Designing a minibinder for an ABM domain protein

The surface this binder covers lies mostly on two helical stretches of the target, an ABM domain-containing protein from Geobacteraceae. One offers small side chains, a proline and accessible backbone, while the other presents a proline, a leucine and a positively charged arginine.

Target sequence: MLLSKVKISPVAGKRQEILDILQSVRGPTLAASGCLESSIFEEHDDEFSIVYMEEWQSRAEMIVHIRSPLYSRVLKAMELSGRQPEIRFYDVSATEGLDLIECARSSISEVRQ

Starting minibinder, 85 residues: MKRAIILITAPDEEAIELAEEEAELLEADGFRVKILSPDDPEYEEVVEELEEMGYAEELEEKPRLLVLYINEEGNESVSFFPPRN

Co-folded model of the target and the binder:
């Protein structure tokens, strides 16, 4: 599974344009082969940061998407960043859920005196 | 083949131009695209489908465009374009 993460710090006055662009990308991206998720986040205490994330079943499918005409919209949103966008791609070898937390906390059973 | 249905929910010259521009992009990205306005017979059928999918509140907001995407596996997704006015 592949995650892509793009963090954009909008130029003043361009925040809504970036959100509009990214929202227009989500629908077609979710329709692409291998797309598991497409999400837009706004940092609560940092009004200048927007995070756009995609989850892909395979690297090959993600690369097809990055090469597509649709992805040019993601690139346009990045151009509206006042600072260099922060871009990361993560290759995820394993996924765990709530059980990880339950297991980690099960050893918290002793009462200190 | 991926498909997209673009609803022009509030037709005016800008909305029509926006729908045509969106259709060109989607066609270049491999979608078969259909544009519907309230005068088209299929418009209400698509609106009913979207309401059954849970988008009734979004339809009430009357975005300029509402786009239904259908992937090759038949899974559906929806965007509002532009998402805010």
């Amino acid at each position: 599974m592949l995650l892509s993460k793009v963090k954009i710090s909008p130029v003043a006055g361009k925040r809504q344009e970036i959100l509009d662009i990214l929202q227009s990308v989500r629908g077609p991206t979710l329709a692409a082969s291998g797309c598991l998720e497409s999400s837009i986040f706004e940092e609560h205490d940092d009004e200048f940061s927007i995070v756009y994330m995609e989850e892909w079943q395979s690297r090959a499918e993600m690369i097809v998407h990055i090469r597509s005409p649709l992805y040019s919209r993601v690139l346009k949103a990045m151009e509206l960043s006042g600072r260099q966008p922060e871009i990361r791609f993560y290759d995820v070898s394993a996924t765990e859920g709530l059980d990880l937390i339950e297991c980690a906390r099960s050893s918290i059973s002793e009462v200190r005196q | 083949m991926k498909r997209a249905i673009i609803l022009i929910t509030a037709p005016d010259e800008e909305a029509i131009e926006l729908a045509e521009e969106e259709a060109e992009l989607l066609e270049a990205d491999g979608f078969r695209v259909k544009i519907l306005s309230p005068d088209d017979p299929e418009y209400e059928e698509v609106v009913e489908e979207l309401e059954e999918m849970g988008y009734a509140e979004e339809l009430e907001e009357k975005p300029r465009l509402l786009v239904l995407y259908i992937n090759e596996e038949g899974n559906e997704s929806v965007s509002f374009f532009p998402p805010r006015n």

In the binder's first helix, E22 forms a salt bridge with target R73, and L25 lies against target P69, L70 and R73. Binder residues L26, F31 and Y69 gather around target P28, while S77 and S79, in the fourth strand, hydrogen-bond to the backbone of target G27.

All structures and effects on binding described here are computed, and none is measured. Each trial mutates the parent sequence, meaning the best design so far.

What happens when Y69I replaces a tyrosine in the binder's third strand? The variant scores far below the parent sequence. The tyrosine rests against target G27 and P28, and with isoleucine no reliable binding pose emerges. A flat ring probably covers this glycine and proline better than a shorter, branched side chain can.

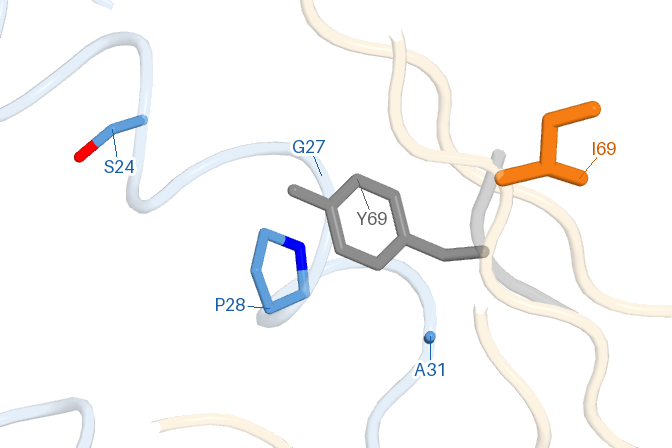
Y69I is overlaid on the parent's pose, with the old side chain gray, the new one orange and target S24, G27, P28 and A31 blue. These views use one predicted model apiece and draw its polar contacts as dashes; the text follows the consensus of the predictions, so the two can differ.

How does R84M, in the binder's C-terminal loop, affect binding? Computed binding is essentially unchanged, and the parent sequence stays. The arginine only grazes target D20 and the methionine makes no lasting contact, so the opposite charges seem to contribute little.

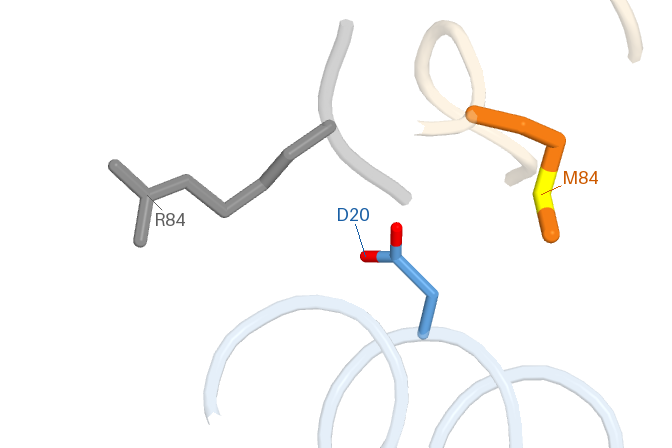
R84M is shown near target D20, with the old binder overlaid on the new pose.

What does K2S do at the other end of the binder? It brings a predicted loss. The loop lysine merely brushes target A31, yet the serine variant cannot be placed with confidence. So marginal a contact does not explain the result.

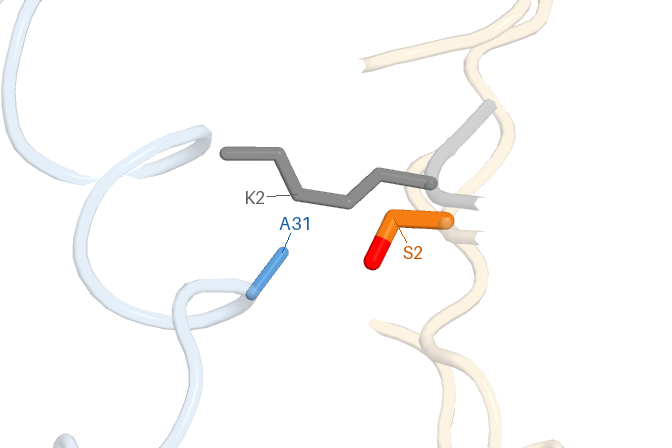
K2S is shown near target A31.

How does the binder fare with F31N + F81M, in a loop and the fourth strand respectively? Computed binding goes down sharply. F31 sits against target P28 and A31, and F81 against target S24, whereas the variant has no dependable pose. Losing aromatic packing is a likely cause, though either mutation could be responsible.

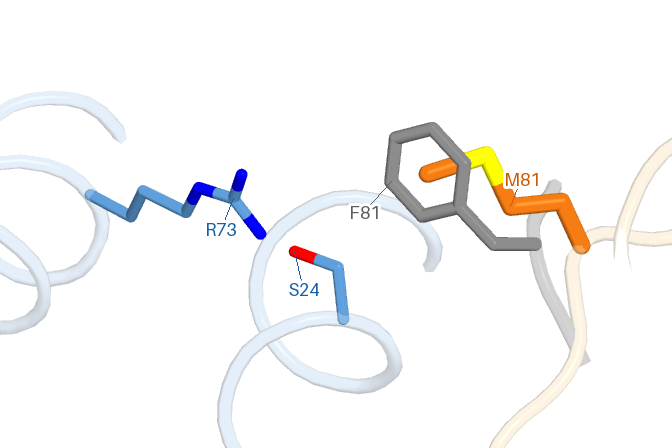
F81M is shown with target S24 and R73.

What follows from N75R + R84S, in the fourth strand and the terminal loop? The pair scores far above the parent sequence and takes its place. Where N75 has no stable contact, R75 hydrogen-bonds to the backbone of target C35 and L36. Position 84 gives up its faint touch on target D20, and binder S77 gains packing against target G27. Arginine's reach and hydrogen-bond donors plausibly suit exposed backbone, although neither mutation is tested alone.

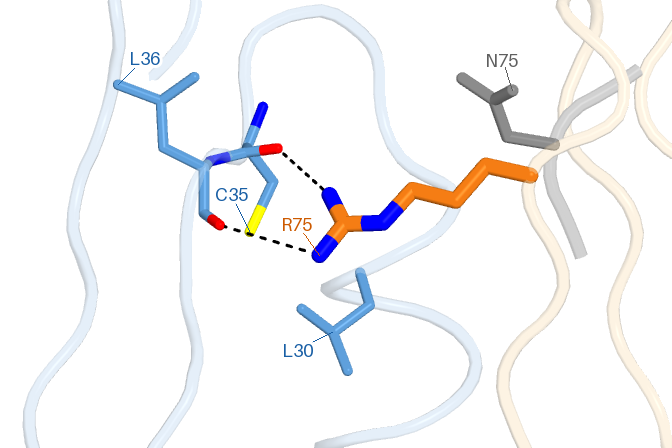
N75R is shown with target L30, C35 and L36.

What is the effect of E22M + L25M in the first helix? The result is a large predicted loss. In the parent, E22 pairs with target R73 while L25 lies against target L70 and R73; with two methionines, the pose is uncertain. Methionine cannot form a salt bridge and is more flexible than leucine, and either difference may matter.

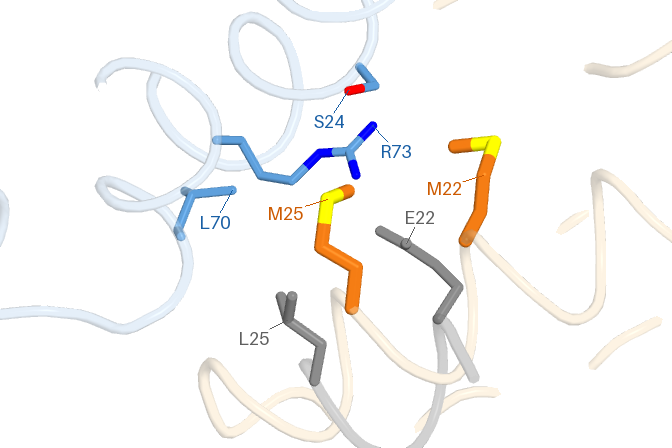
E22M + L25M is shown with target S24, L70 and R73.

Where does D29F + S79T stand against the parent sequence? It scores far below. D29, in the first helix, only skims target S68, P69 and L70, whereas S79 in this parent hydrogen-bonds to the backbone of target Q23 and G27 and nestles against S24. The variant has no convincing pose. Threonine keeps a hydroxyl, but its extra methyl may crowd the site, or the phenylalanine may be too bulky.

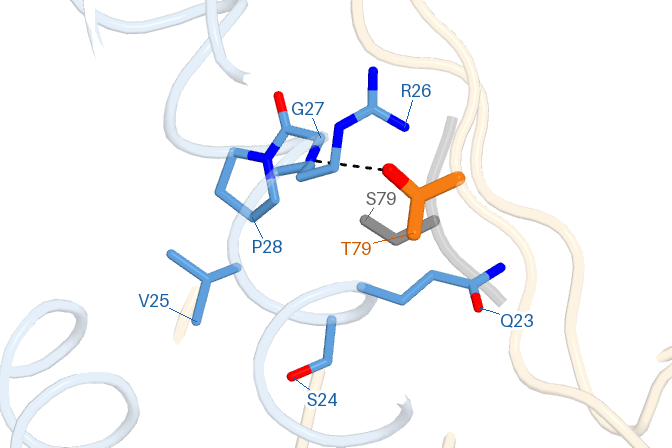
S79T is shown with target residues Q23 through P28.

What if F31Y + S79A adds a hydroxyl in the loop and removes one from the fourth strand? Computed binding goes down steeply, and the binder's placement becomes unreliable. Alanine cannot make serine's side-chain hydrogen bonds to target Q23 and G27, while tyrosine adds a polar group to the ring that meets target P28 and A31. The two effects cannot be separated here.

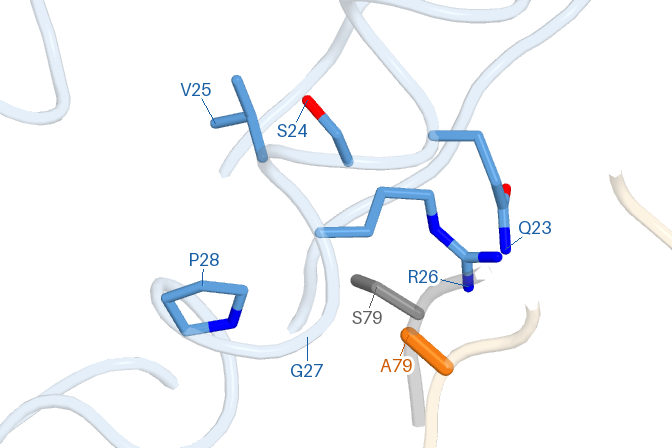
S79A is shown with target residues Q23 through P28.

What comes of reversing a charge in the first helix with D29K? A large predicted loss follows. Aspartate's light contact with target S68, P69 and L70 gives way to an unresolved pose. Those contacts explain little, though a long, positive side chain may be ill suited to a largely nonpolar patch near target R73.

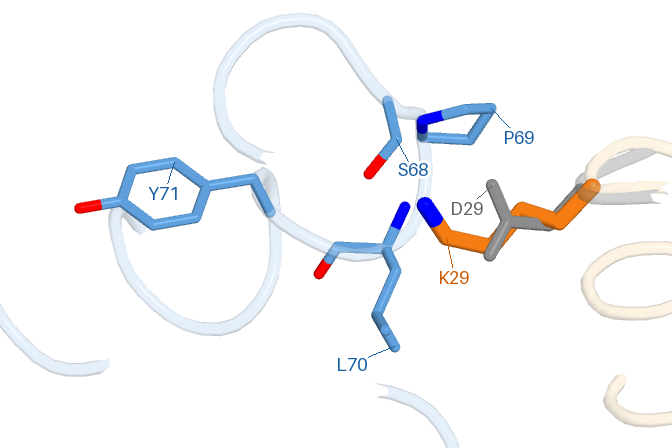
D29K is overlaid on the parent's pose beside target S68, P69, L70 and Y71.

How does the fourth strand respond to R75F + S79K? The variant scores far below the parent sequence and finds no trustworthy pose. Both original residues hydrogen-bond to target backbone, R75 at C35 and L36, and S79 at Q23 and G27. A phenyl ring cannot donate such bonds, and lysine is probably too long for serine's space, so either could account for the drop.

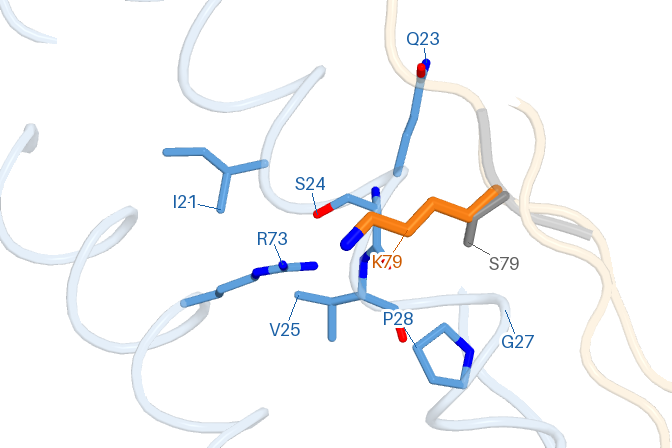
S79K is overlaid on the parent's pose among target residues including Q23, S24, G27 and R73.

What about R75E + F81L, on the same strand? Computed binding goes down a long way, with no reliable pose. Glutamate's carboxylate cannot donate the hydrogen bonds that arginine offers target C35 and L36, and leucine lacks the flat face that F81 sets against target S24. The share of each mutation is unknown.

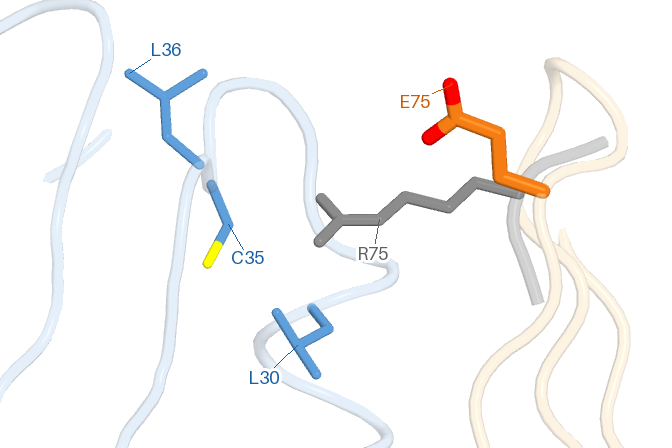
R75E is shown with target L30, C35 and L36.

Which way does E22K + S77D move the prediction? It produces a large predicted loss and leaves the pose in doubt. Lysine replaces the helix's salt-bridge partner for target R73 with a like charge. In the strand, S77 hydrogen-bonds to the backbone of target G27 and touches L30, a setting where aspartate's charge may be poorly tolerated. Both are plausible causes.

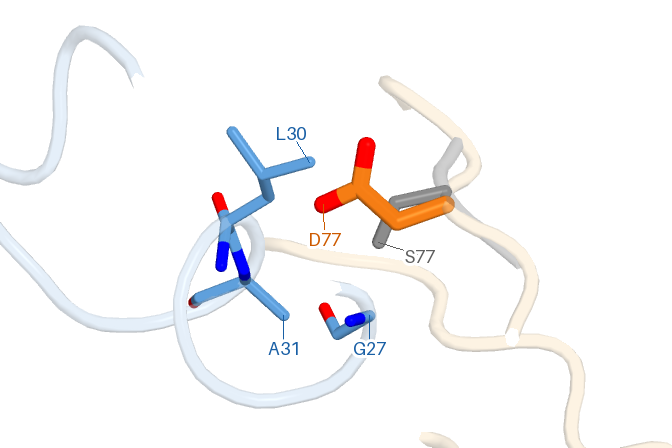
S77D is overlaid on the parent's pose beside target G27, L30 and A31.

How does L26E, in the first helix, compare with the parent sequence? It scores far below. Leucine leans on target P28, while the glutamate variant has no well-defined placement. The proline ring offers nothing to balance a charge, which suggests that this position needs a nonpolar side chain.

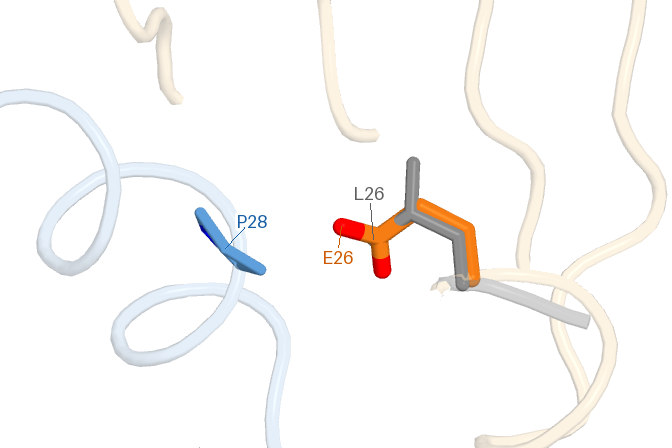
L26E is overlaid on the parent's pose beside target P28.

What does exchanging one aromatic loop residue for another, F31W, do? Computed binding goes down markedly. Phenylalanine fits against target P28 and A31, but with tryptophan the complex cannot be modelled confidently. Aromatic character alone appears insufficient, and the larger ring system may not fit.

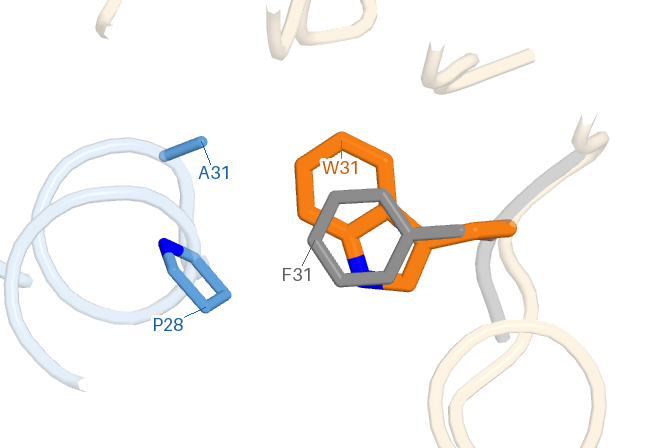
F31W is shown with target P28 and A31.

What happens with N71S in the third strand? It gives a predicted gain and joins the parent sequence. Serine lies against target A31 just as asparagine does, while binder P82 loses its contact with target D20. A smaller residue may sit more comfortably here, but the contacts do not clearly explain the gain.

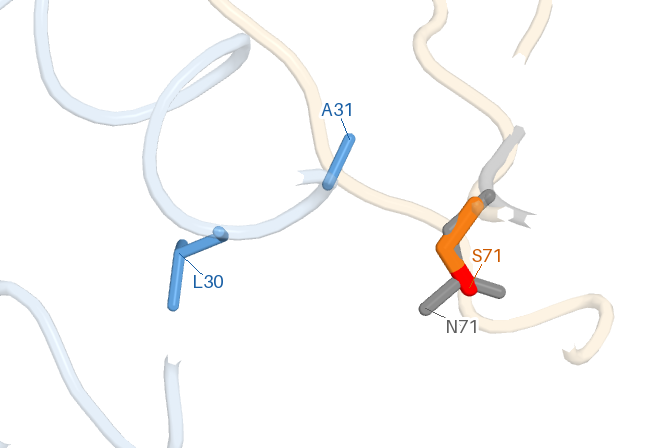
N71S is shown with target L30 and A31.

How does D29V + V78A, in the first helix and fourth strand, turn out? Computed binding goes up, and both mutations are kept. Valine settles against target P69, which aspartate only skims, and binder P82 regains contact with target D20. Position 78 just grazes target G27 before and after. A compact nonpolar residue at 29 may suit this patch, consistent with the predicted losses for lysine and for phenylalanine paired with S79T, but V78A could also contribute.

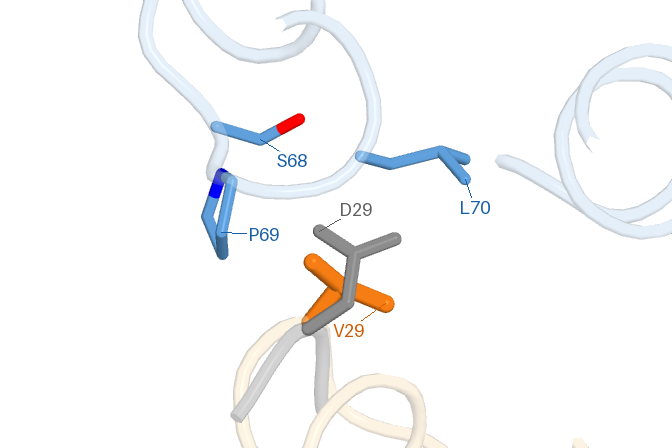
D29V is shown with target S68, P69 and L70.

The best design overall carries D29V + N71S + N75R + V78A + R84S. It scores far above the start in computed binding, and its interface is predicted with confidence.

Final sequence: MKRAIILITAPDEEAIELAEEEAELLEAVGFRVKILSPDDPEYEEVVEELEEMGYAEELEEKPRLLVLYISEEGRESASFFPPSN

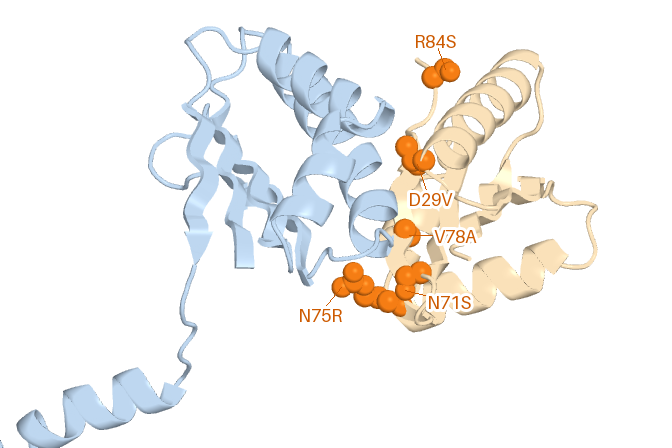
The final complex shows the target in pale blue and the binder in pale orange, with side chains that differ from the start as orange spheres.

The predictions favor a closely fitted, largely nonpolar cluster around target P28, supplied by binder L26, F31 and Y69. Single mutations argue against a negative charge at 26, a larger ring at 31 and isoleucine at 69. Nearby, serine is preferred to asparagine at 71, against target A31.

Along the binder's fourth strand, they favor hydrogen-bond donors for target backbone: a long arginine at 75, which reaches L30 and C35 in the final model, and small serines at 77, for G27, and at 79, for Q23 and G27. Binder F80 adds a backbone hydrogen bond to target Q23, and F81 covers target S24. On the other helical patch, the favored arrangement sets binder E22 against target R73, L25 against L70 and V29 against P69. Lysine at 29 is disfavored on its own. Paired mutations suggest, less certainly, avoiding loss of the acid at 22, the donor at 75 or the ring at 81, and any added bulk or charge at 77 and 79.